# Editing an antibody Fv against a VRR-NUC domain protein

The target, a VRR-NUC domain-containing protein from Pseudomonadota: MLEKEIEKYLCDQIKKVGGTCEKFTSPNRRSVPDRLITLPFQPIFFVECKAPKKKPTEAQERDHQRRREMGVHVYVIDSKESVDTLLLYRLPVEGDYAH

The starting antibody Fv: VH: QVQLVQSGAEVKKPGASVKVSCKASGYTYTDDAISWVRQAPGQGLEWMGVIDSDGNTDYAQKLQGRVTMTTDTSTSTAYMELRSLRSDDTAVYYCARYLLNAFDVWGQGTTVTVSS VL: DIQMTQSPSSLSASVGDRVTITCRASEDIGEVLSWYQQKPGKAPKLLIYAADERFTGVPSRFSGSGSGTDFTLTISSLQPEDFATYYCQQGKDGFTFGQGTKLEIK

This is the structural model for those sequences.
């Protein structure tokens, strides 16, 4: 399964539940998360989509961790199952919800 | 193991107020909204309103002006206060976690009885 | 104000029967519709969200379908524990429940 297929599944599921799934880019940074997610009555969050068994690069990891340290939610998904888990269970990613 | 535990039953007279608490365990309030739903005896479910983790609220129109919802994030507790009680406010009051435009975790319910 | 109308209001059926409950929205709600089961004296339980997505732990005999204004909950083979009241709920604009459908043992 390609990264773009997982990203499409994420956005389709978000749309089905009344949310938005916008491509995120930054003119000054290249390793930013792929998607900005809005759901009614919930804080915005970012999602980094990866192909199965792939991890964020070191540059991406630094970017995501910096955002998490400021209280911003950044999730990493690599499968349809991880999308479902994120949406249904709001599972934390590597210590970024310890508060 | 997300749980919502509500305060105990209340008996009130018309014109009084009631405040029901809803304590969450197994997650933090910083991310989640709590909705309140009531059910009069023998009747269906009626949505009352929602409060998000930032304290923003949206109330059902028929209750606007009589209901106040608040949160205390330090204790992971949501509150619903209904004022100027009438006998037709007799109901079981539920808190429920908002998730994906649905309510996935429900409190056990709090019976509020309004009688003379 | 989106009104939700369920049909039927009550229904008698036997264990093993296939049951269909419908819900109609007064305006287009896309797929933002949920189904709940409630037993006497207990809080509702979420069965289906987003019209057709089965919530975790819900038996596969429960299924949902529909979009727009017309929605269906189907129980493919009734079990003794399925006798309860069922509610639909729209989440497009505010939150409105249908009036409920009581499913009773025949």
């Amino acid at each position: 399964m390609l990264e773009k297929e997982i990203e499409k599944y994420l956005c389709d599921q978000i749309k089905k539940v009344g949310g938005t799934c916008e491509k995120f880019t930054s003119p000054n940074r290249r390793s930013v998360p792929d998607r900005l997610i809005t759901l009614p009555f919930q804080p915005i969050f970012f999602v980094e989509c990866k192909a199965p068994k792939k991890k964020p690069t070191e540059a991406q990891e630094r970017d995501h961790q910096r955002r998490r340290e400021m209280g911003v939610h950044v999730y990493v998904i690599d499968s349809k199952e991880s999308v479902d888990t994120l949406l249904l269970y709001r599972l934390p990613v590597e210590g970024d919800y310890a508060h | 193991q997300v749980q919502l535990v509500q305060s105990g039953a209340e008996v009130k007279k018309p014109g009084a107020s009631v405040k029901v608490s809803c304590k969450a365990s197994g997650y933090t309030y910083t991310d989640d909204a709590i909705s309140w739903v009531r059910q009069a005896p023998g009747q269906g479910l009626e949505w009352m309103g929602v409060i998000d983790s930032d304290g923003n609220t949206d109330y059902a129109q028929k209750l606007q002006g009589r209901v106040t919802m608040t949160t205390d994030t330090s204790t992971s507790t949501a509150y619903m206060e209904l004022r100027s009680l009438r006998s037709d406010d007799t109901a079981v009051y539920y808190c429920a976690r908002y998730l994906l435009n649905a309510f996935d975790v429900w409190g056990q319910g709090t019976t509020v009885t309004v009688s003379s | 104000d989106i009104q939700m109308t369920q049909s039927p209001s009550s229904l008698s059926a036997s264990v093993g029967d296939r049951v269909t409950i419908t819900c109609r929205a007064s305006e287009d709600i896309g797929e933002v519709l949920s189904w709940y089961q409630q037993k006497p004296g207990k809080a509702p339980k979420l069965l289906i969200y987003a019209a057709d997505e089965r919530f975790t732990g819900v038996p596969s005999r429960f299924s949902g379908s529909g979009s727009g204004t017309d929605f269906t909950l189907t129980i493919s083979s009734l079990q003794p524990e399925d006798f309860a009241t069922y509610y639909c709920q729209q989440g497009k604009d505010g939150f409105t429940f249908g009036q409920g459908t009581k499913l009773e043992i025949k």

The site on the target combines helical residues, including Gln13, Lys16, Val17, Leu87, Leu88 and Tyr89, with loop residues such as Pro40, Phe41, Pro43, His73, Arg90 and Pro92. Numbering is sequential along each chain and follows no antibody scheme. Antibody residues are marked heavy-chain or light-chain, and unmarked residues belong to the target.

All structures here are computed, and every verdict on binding is a prediction from a modeled interface, with nothing measured.

## The CDR-H3 center and its surroundings

Problem: Heavy-chain Asp58 rests on Phe41, heavy-chain Asn101 hydrogen-bonds to the Val17 backbone, and light-chain Thr56 touches and hydrogen-bonds to Tyr89. What follows from heavy-chain D58L + N101D with light-chain T56W?

Solution: The variant is predicted to bind worse than the start, and its placement is uncertain. An aspartate side chain cannot donate a hydrogen bond as asparagine does, which may matter, but no edit is isolated.

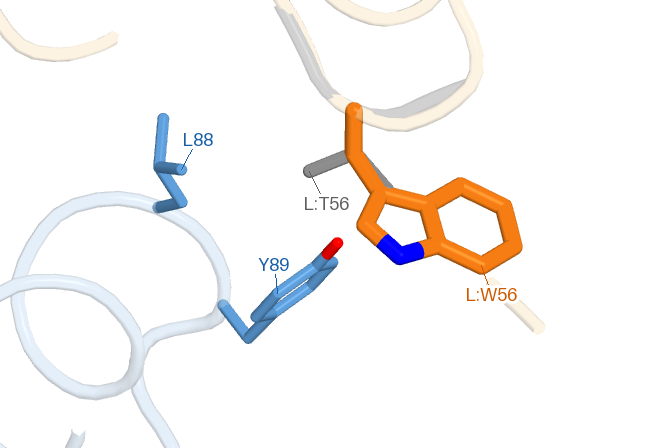
Light-chain T56W is overlaid on the earlier pose near Leu88 and Tyr89, with the old side chain gray, the new one orange and target residues blue. These views use one predicted model apiece and draw its polar contacts as dashes; the description keeps to bonds found in a majority of the models.

Problem: Heavy-chain Ala33 grazes Phe41, heavy-chain Tyr98 lies against Pro40 and Phe41, and heavy-chain Leu99 meets Leu88. How does heavy-chain A33S + Y98K + L99N fare?

Solution: It is predicted to impair binding. No reliable arrangement emerges, though charged and polar side chains are plausibly poor partners for these nonpolar residues.

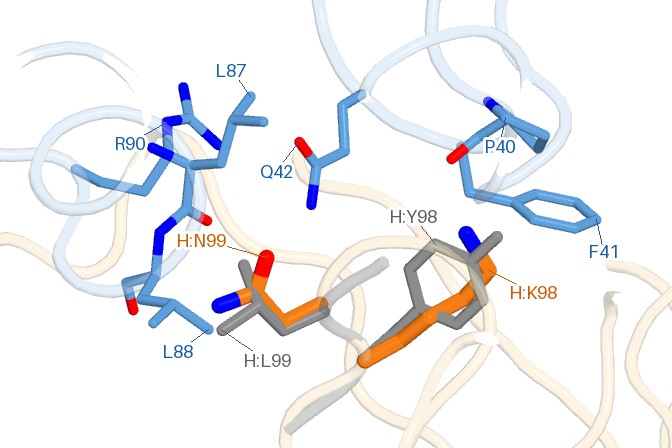
Heavy-chain Y98K + L99N is overlaid on the earlier pose near Pro40, Phe41 and Leu88.

Problem: Heavy-chain Thr30 has no steady partner, heavy-chain Leu100 touches Val17 and Leu87, and light-chain Tyr49, a framework residue, touches Val17 and Leu88. What does heavy-chain T30E + L100T with light-chain Y49R do?

Solution: These edits are predicted to destabilize the complex. The new contacts are uncertain, but placing a hydroxyl and a charge against the hydrophobic helical patch may be costly.

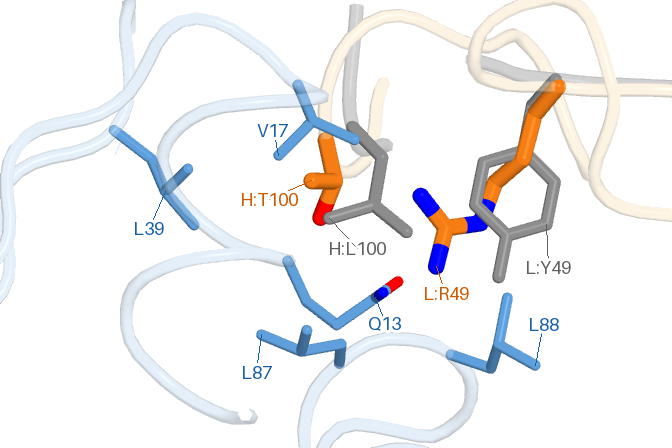
Heavy-chain L100T and light-chain Y49R are overlaid on the earlier pose near Val17, Leu87 and Leu88.

Problem: Heavy-chain Asp32 makes no lasting contact, heavy-chain Asp58 meets Phe41, and light-chain Glu31 leans on Lys16. What about heavy-chain D32S + D58H with light-chain E31D?

Solution: The set is predicted to be tolerated without gain, so the start is retained. Heavy-chain His58 still meets Phe41, while the shorter light-chain Asp31 only brushes Lys16, suggesting some latitude at both positions.

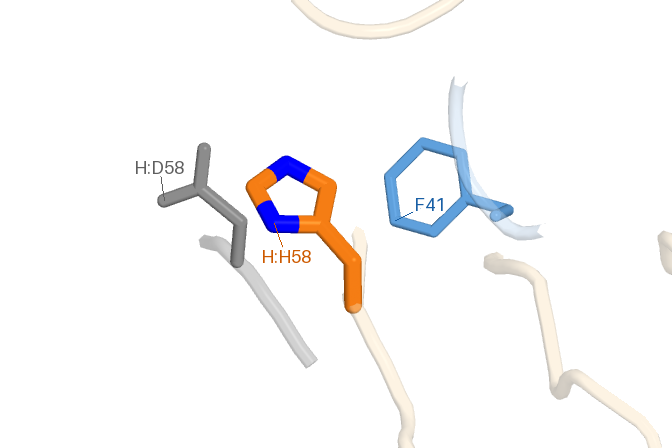
Heavy-chain D58H appears beside Phe41.

Problem: Heavy-chain Tyr98, Leu99 and Leu100 together cover the target's Pro40, Phe41, Val17, Leu87 and Leu88. How does heavy-chain Y98I + L99M + L100H compare?

Solution: It is predicted to bind worse, and its position on the target is unresolved. Losing the ring beside Phe41, or bringing polar histidine to the helices, could be responsible.

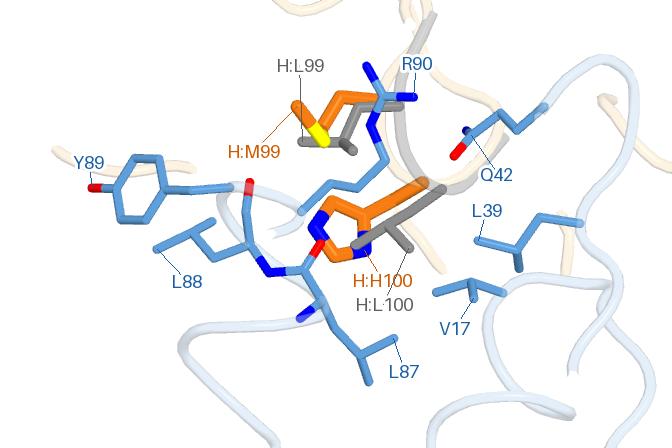
Heavy-chain L99M + L100H is shown with Val17, Leu87 and Leu88.

## The heavy-chain loops and their neighbors

Problem: In CDR-H1, heavy-chain Asp31 hydrogen-bonds to His73. What happens with heavy-chain D31Y?

Solution: This single edit is predicted to improve binding and is carried forward. The tyrosine gives up the hydrogen bond in this model and settles against Pro92. Its broad ring probably reaches nonpolar surface that aspartate cannot cover.

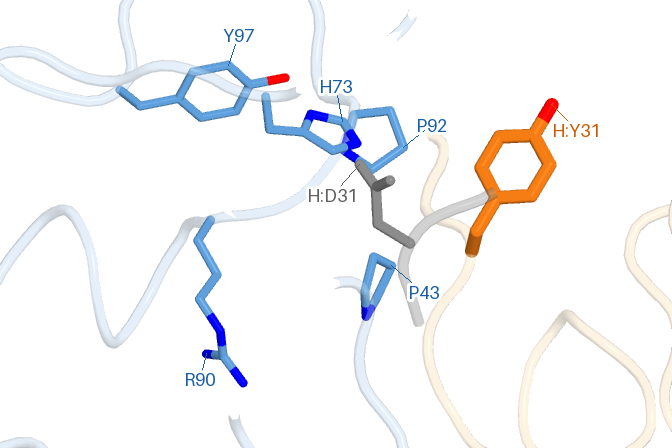
Heavy-chain D31Y is drawn with Pro43, His73 and Pro92.

Problem: Heavy-chain Tyr27 lacks a steady contact, heavy-chain Val50 touches Phe41, and heavy-chain Tyr98 touches Pro40 and Phe41. What comes of heavy-chain Y27F + V50D + Y98F?

Solution: The combination is predicted to be severely damaging relative to the best design so far. There is no trustworthy geometry to inspect, but burying a carboxylate beside Phe41 is a plausible cause.

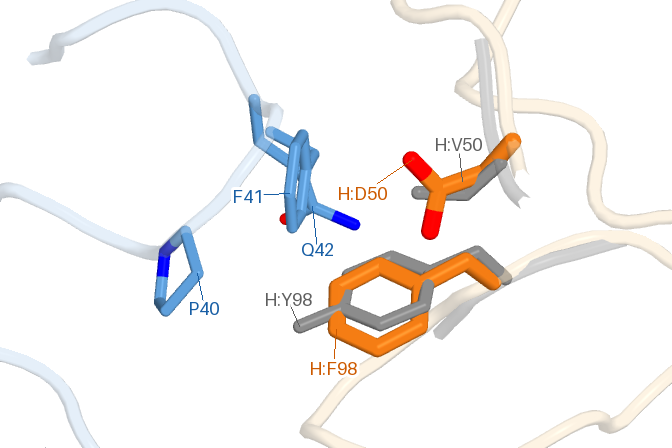
Heavy-chain V50D + Y98F is overlaid on the earlier pose near Pro40 and Phe41.

Problem: Heavy-chain Asp58 and heavy-chain Tyr98 both contact Phe41, and the latter also meets Pro40. How does heavy-chain D58E + Y98F fare?

Solution: The pair is predicted to stabilize the complex and is kept. Both positions retain their partners, while heavy-chain Asn101 gains contact with Pro40 and light-chain Val32 with Val17. Closer seating may explain the gain, though neither edit can claim it alone. The result also suggests that heavy-chain Y98F is not the previous variant's main liability.

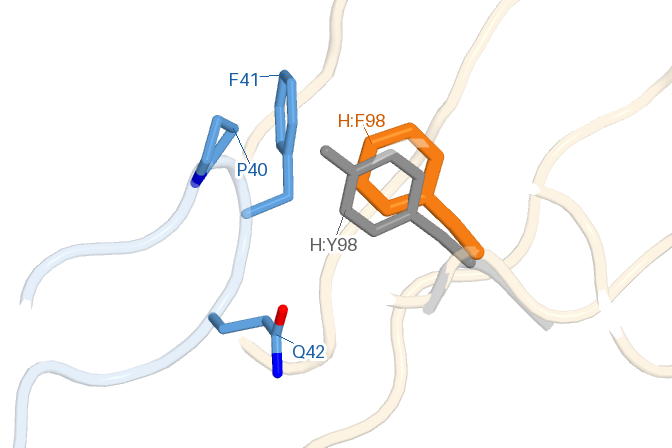
Heavy-chain Y98F appears with Pro40, Phe41 and Gln42.

Problem: Heavy-chain Val50 meets Phe41, heavy-chain Leu99 meets Leu88, and heavy-chain Leu100 spans Val17 and Leu87. What does heavy-chain V50T + L99I + L100V do?

Solution: Predicted to bind better, this variant becomes the best design so far. All three positions keep their partners, heavy-chain Val100 adds Leu88, and heavy-chain Asn101 shifts its packing from Pro40 to Val17. Nonpolar side chains that branch near the backbone may fit the helices more snugly.

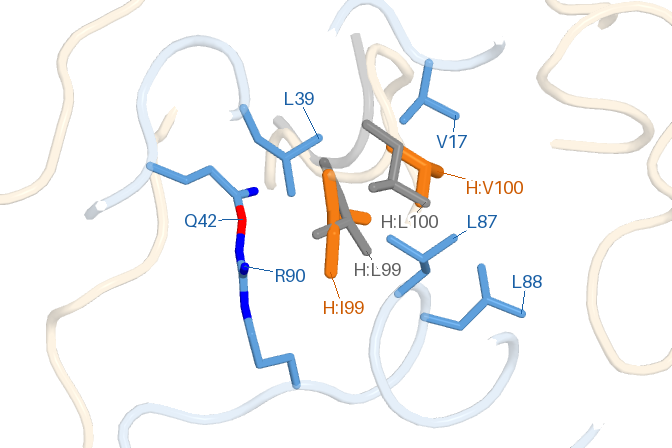
Heavy-chain L99I + L100V is shown against Val17, Leu87 and Leu88.

Problem: Light-chain Val32 now rests on Val17. What is the effect of light-chain V32I?

Solution: Binding is predicted to stay about the same, and the edit is not adopted. The isoleucine only skims Lys16 and Gly18, so its extra carbon apparently adds no useful packing.

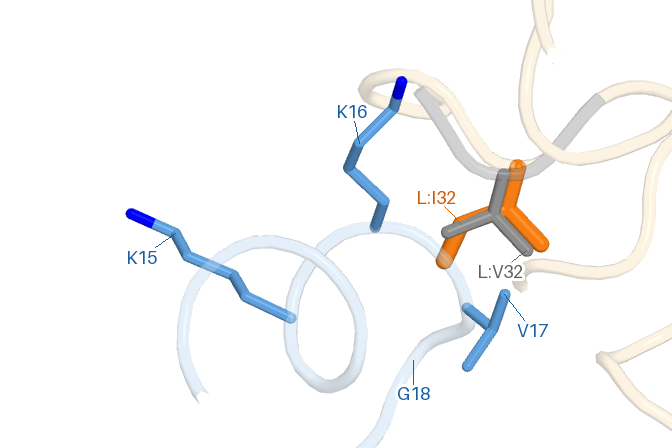
Light-chain V32I is drawn near Lys16, Val17 and Gly18.

Problem: Heavy-chain Tyr31 now touches His73 and Pro92, heavy-chain Thr50 touches Phe41, and heavy-chain Val100 touches Val17, Leu87 and Leu88. What if heavy-chain Y31D + T50V + V100L restores the starting residues?

Solution: The reversal is predicted to impair binding. Heavy-chain Leu100 adds Leu39 and a backbone hydrogen bond to Gln42, heavy-chain Val50 keeps Phe41, and heavy-chain Asp31 meets only Pro43. Elsewhere, packing disappears between heavy-chain Phe98 and Pro40, heavy-chain Asn101 and Val17, and light-chain Phe95 and Phe41. One residue's gains seem to be outweighed by losses around it.

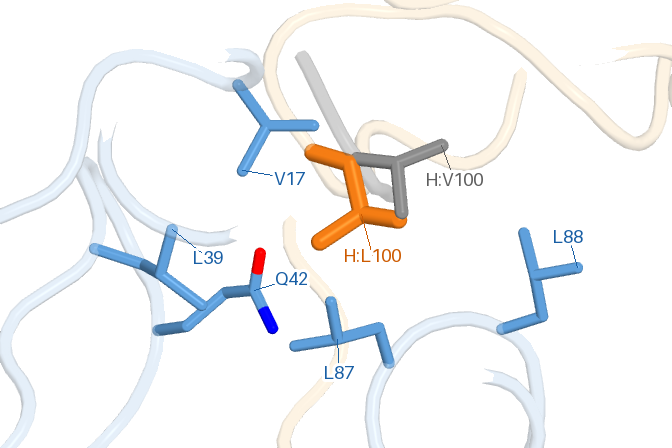
Heavy-chain V100L appears among Val17, Leu39, Gln42, Leu87 and Leu88.

## The light-chain face and the target helices

Problem: Heavy-chain Asp52 touches Phe41, and light-chain Phe55 covers Leu88. Light-chain Glu53 hydrogen-bonds to Gln13 and forms a salt bridge with Lys16. What follows from heavy-chain D52I with light-chain E53Y + F55V?

Solution: The variant is predicted to bind far worse and cannot be placed reliably. Removing a charge partner of Lys16 and shrinking the cover over Leu88 may both contribute.

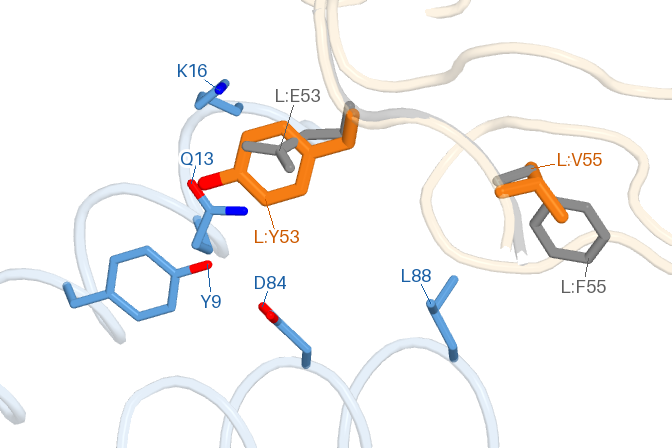
Light-chain E53Y + F55V is overlaid on the earlier pose near Gln13, Lys16 and Leu88.

Problem: Heavy-chain Arg97 grazes Leu88, light-chain Asp52 pairs with Lys16, and light-chain Phe55 lies on Leu88. How does heavy-chain R97I with light-chain D52E + F55N fare?

Solution: It is predicted to destabilize the complex greatly. Light-chain Glu52 keeps the salt bridge, but light-chain Asn55 scarcely reaches Leu88 and heavy-chain Ile97 has no steady partner. The antibody shifts, and heavy-chain Tyr31 leaves Pro92. Lost aromatic packing or altered CDR-H3 support seems a likelier cause than the longer acid.

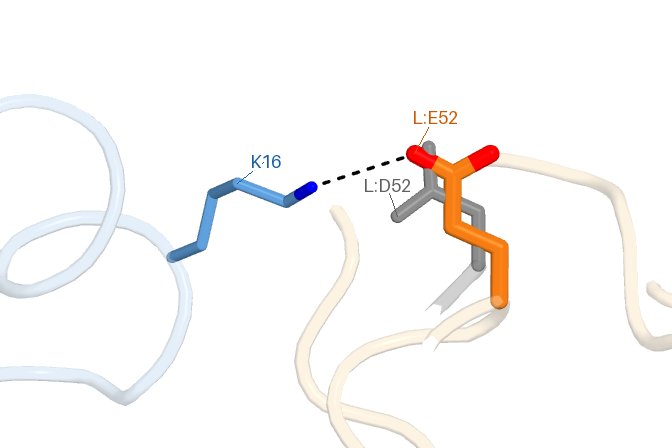
Light-chain D52E is shown with Lys16.

Problem: Heavy-chain Phe98 meets Pro40 and Phe41, light-chain Val32 meets Val17, and light-chain Glu53 engages Gln13 and Lys16. What about heavy-chain F98I with light-chain V32D + E53S?

Solution: Together they are predicted to be highly damaging, and no dependable pose results. The missing ring, the charge near Val17 and the loss of an acid beside Lys16 are all possible causes.

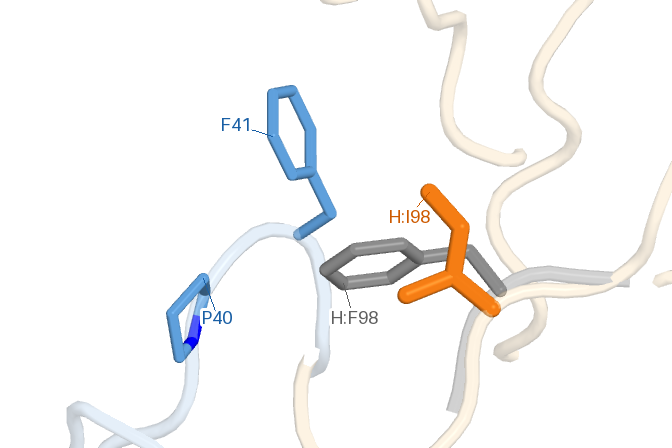
Heavy-chain F98I is overlaid on the earlier pose beside Pro40 and Phe41.

Problem: Light-chain Tyr49 spans Val17 and Leu88, while light-chain Glu53 holds Gln13 and Lys16. What does light-chain Y49I + E53R do?

Solution: The pair is predicted to impair binding sharply. Its contacts are unresolved, but arginine may repel Lys16, and isoleucine may be too short to span the patch.

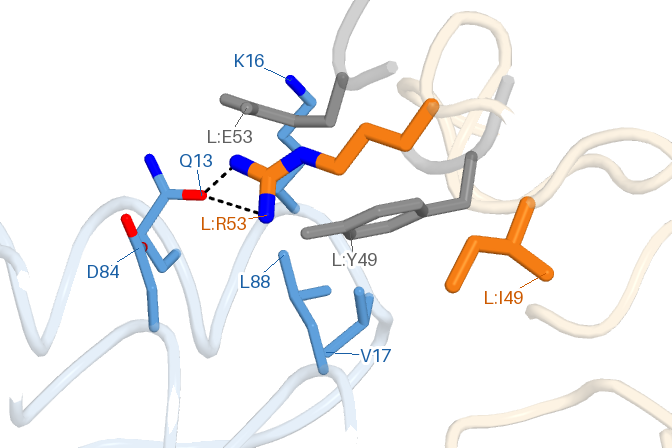
Light-chain Y49I + E53R is drawn with Gln13, Lys16, Val17 and Leu88.

## The CDR-H1 edge and the central loops

Problem: Heavy-chain Tyr29 has no stable contact, heavy-chain Asn101 touches Val17 and hydrogen-bonds to its backbone, and light-chain Phe95 meets Phe41. What comes of heavy-chain Y29N + N101S with light-chain F95Y?

Solution: The set is predicted to be advantageous and is carried forward. Heavy-chain Asn29 hydrogen-bonds to the Arg90 backbone, and heavy-chain Ser101 preserves the Val17 bond without the packing. Light-chain Tyr95 stays on Phe41, and light-chain Val32 adds Gly18. The new hydrogen bond may help, although the contributions cannot be separated.

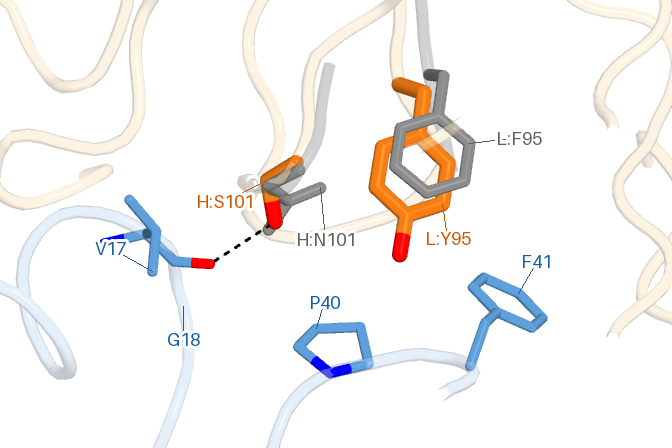
Heavy-chain N101S and light-chain F95Y appear with Val17, Gly18, Pro40 and Phe41.

Problem: Heavy-chain Tyr31 now lies against Pro43, His73 and Pro92 and hydrogen-bonds to His73. Light-chain Tyr49 still spans Val17 and Leu88. How does heavy-chain Y31T with light-chain Y49M compare?

Solution: It is predicted to bind much worse than the best design so far. Heavy-chain Thr31 finds no steady partner, and light-chain Met49 keeps only Leu88. As the antibody moves, heavy-chain Asn29 loses Arg90 and heavy-chain Val100 loses Leu87 and Leu88. One or both rings probably help hold the overall orientation.

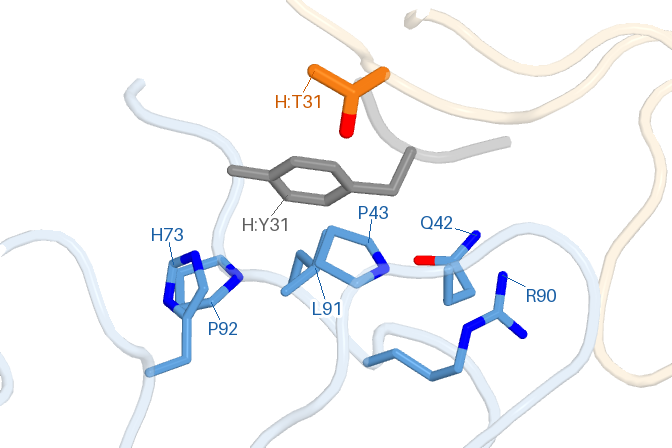
Heavy-chain Y31T is shown near Pro43, His73, Arg90 and Pro92.

Problem: With heavy-chain Tyr31 contacting Pro43, His73 and Pro92, what does heavy-chain Y31H do alone?

Solution: The edit is predicted to be tolerated without benefit, so tyrosine stays. Histidine retains only Pro43, and the contacts therefore do not explain the unchanged outcome.

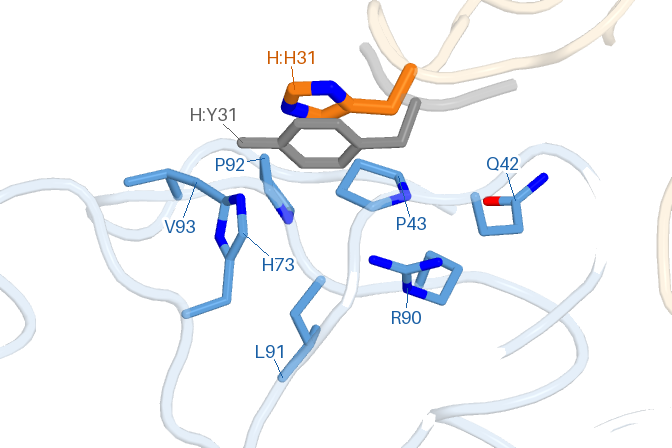
Heavy-chain Y31H is drawn with Pro43, His73 and Pro92.

## The whole interface

The best design overall: VH: QVQLVQSGAEVKKPGASVKVSCKASGYTNTYDAISWVRQAPGQGLEWMGTIDSDGNTEYAQKLQGRVTMTTDTSTSTAYMELRSLRSDDTAVYYCARFIVSAFDVWGQGTTVTVSS VL: DIQMTQSPSSLSASVGDRVTITCRASEDIGEVLSWYQQKPGKAPKLLIYAADERFTGVPSRFSGSGSGTDFTLTISSLQPEDFATYYCQQGKDGYTFGQGTKLEIK

It carries heavy-chain Y29N + D31Y + V50T + D58E + Y98F + L99I + L100V + N101S and light-chain F95Y. It is predicted to bind far better than the start, with a confidently modeled interface.

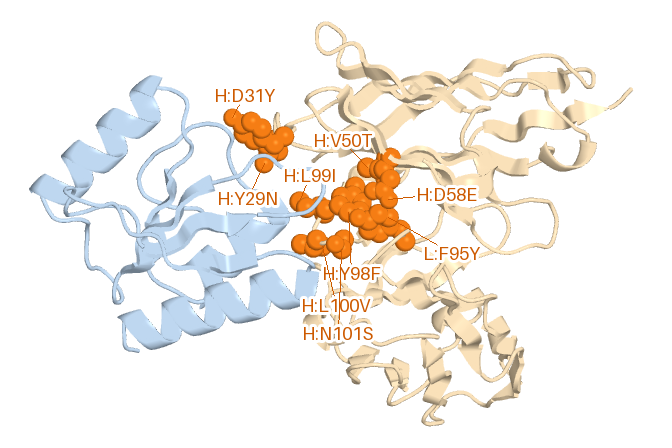
The final complex shows the target in pale blue, the antibody in pale orange and side chains that differ from the start as orange spheres.

The predictions favor nonpolar cover for Val17, Leu87 and Leu88, supplied by branched heavy-chain Ile99 and Val100 and by light-chain Val32, Tyr49 and Phe55. Around the target's Phe41, they favor rings at heavy-chain 98 and light-chain 95 and a small uncharged residue at heavy-chain 50, with more freedom at heavy-chain 58.

At the edges, the favored design offers acids at light-chain 52 and 53 to Lys16, and small neutral hydrogen-bonding residues at heavy-chain 29 and 101 to the target backbone. Tyrosine or histidine suits heavy-chain 31, a preference that single edits support directly.

The cautions are less certain because they come from combined edits. The predictions disfavor charged or strongly polar replacements in the hydrophobic center, removing or reversing the charge at light-chain 53, and trading the contacting rings for nonaromatic side chains.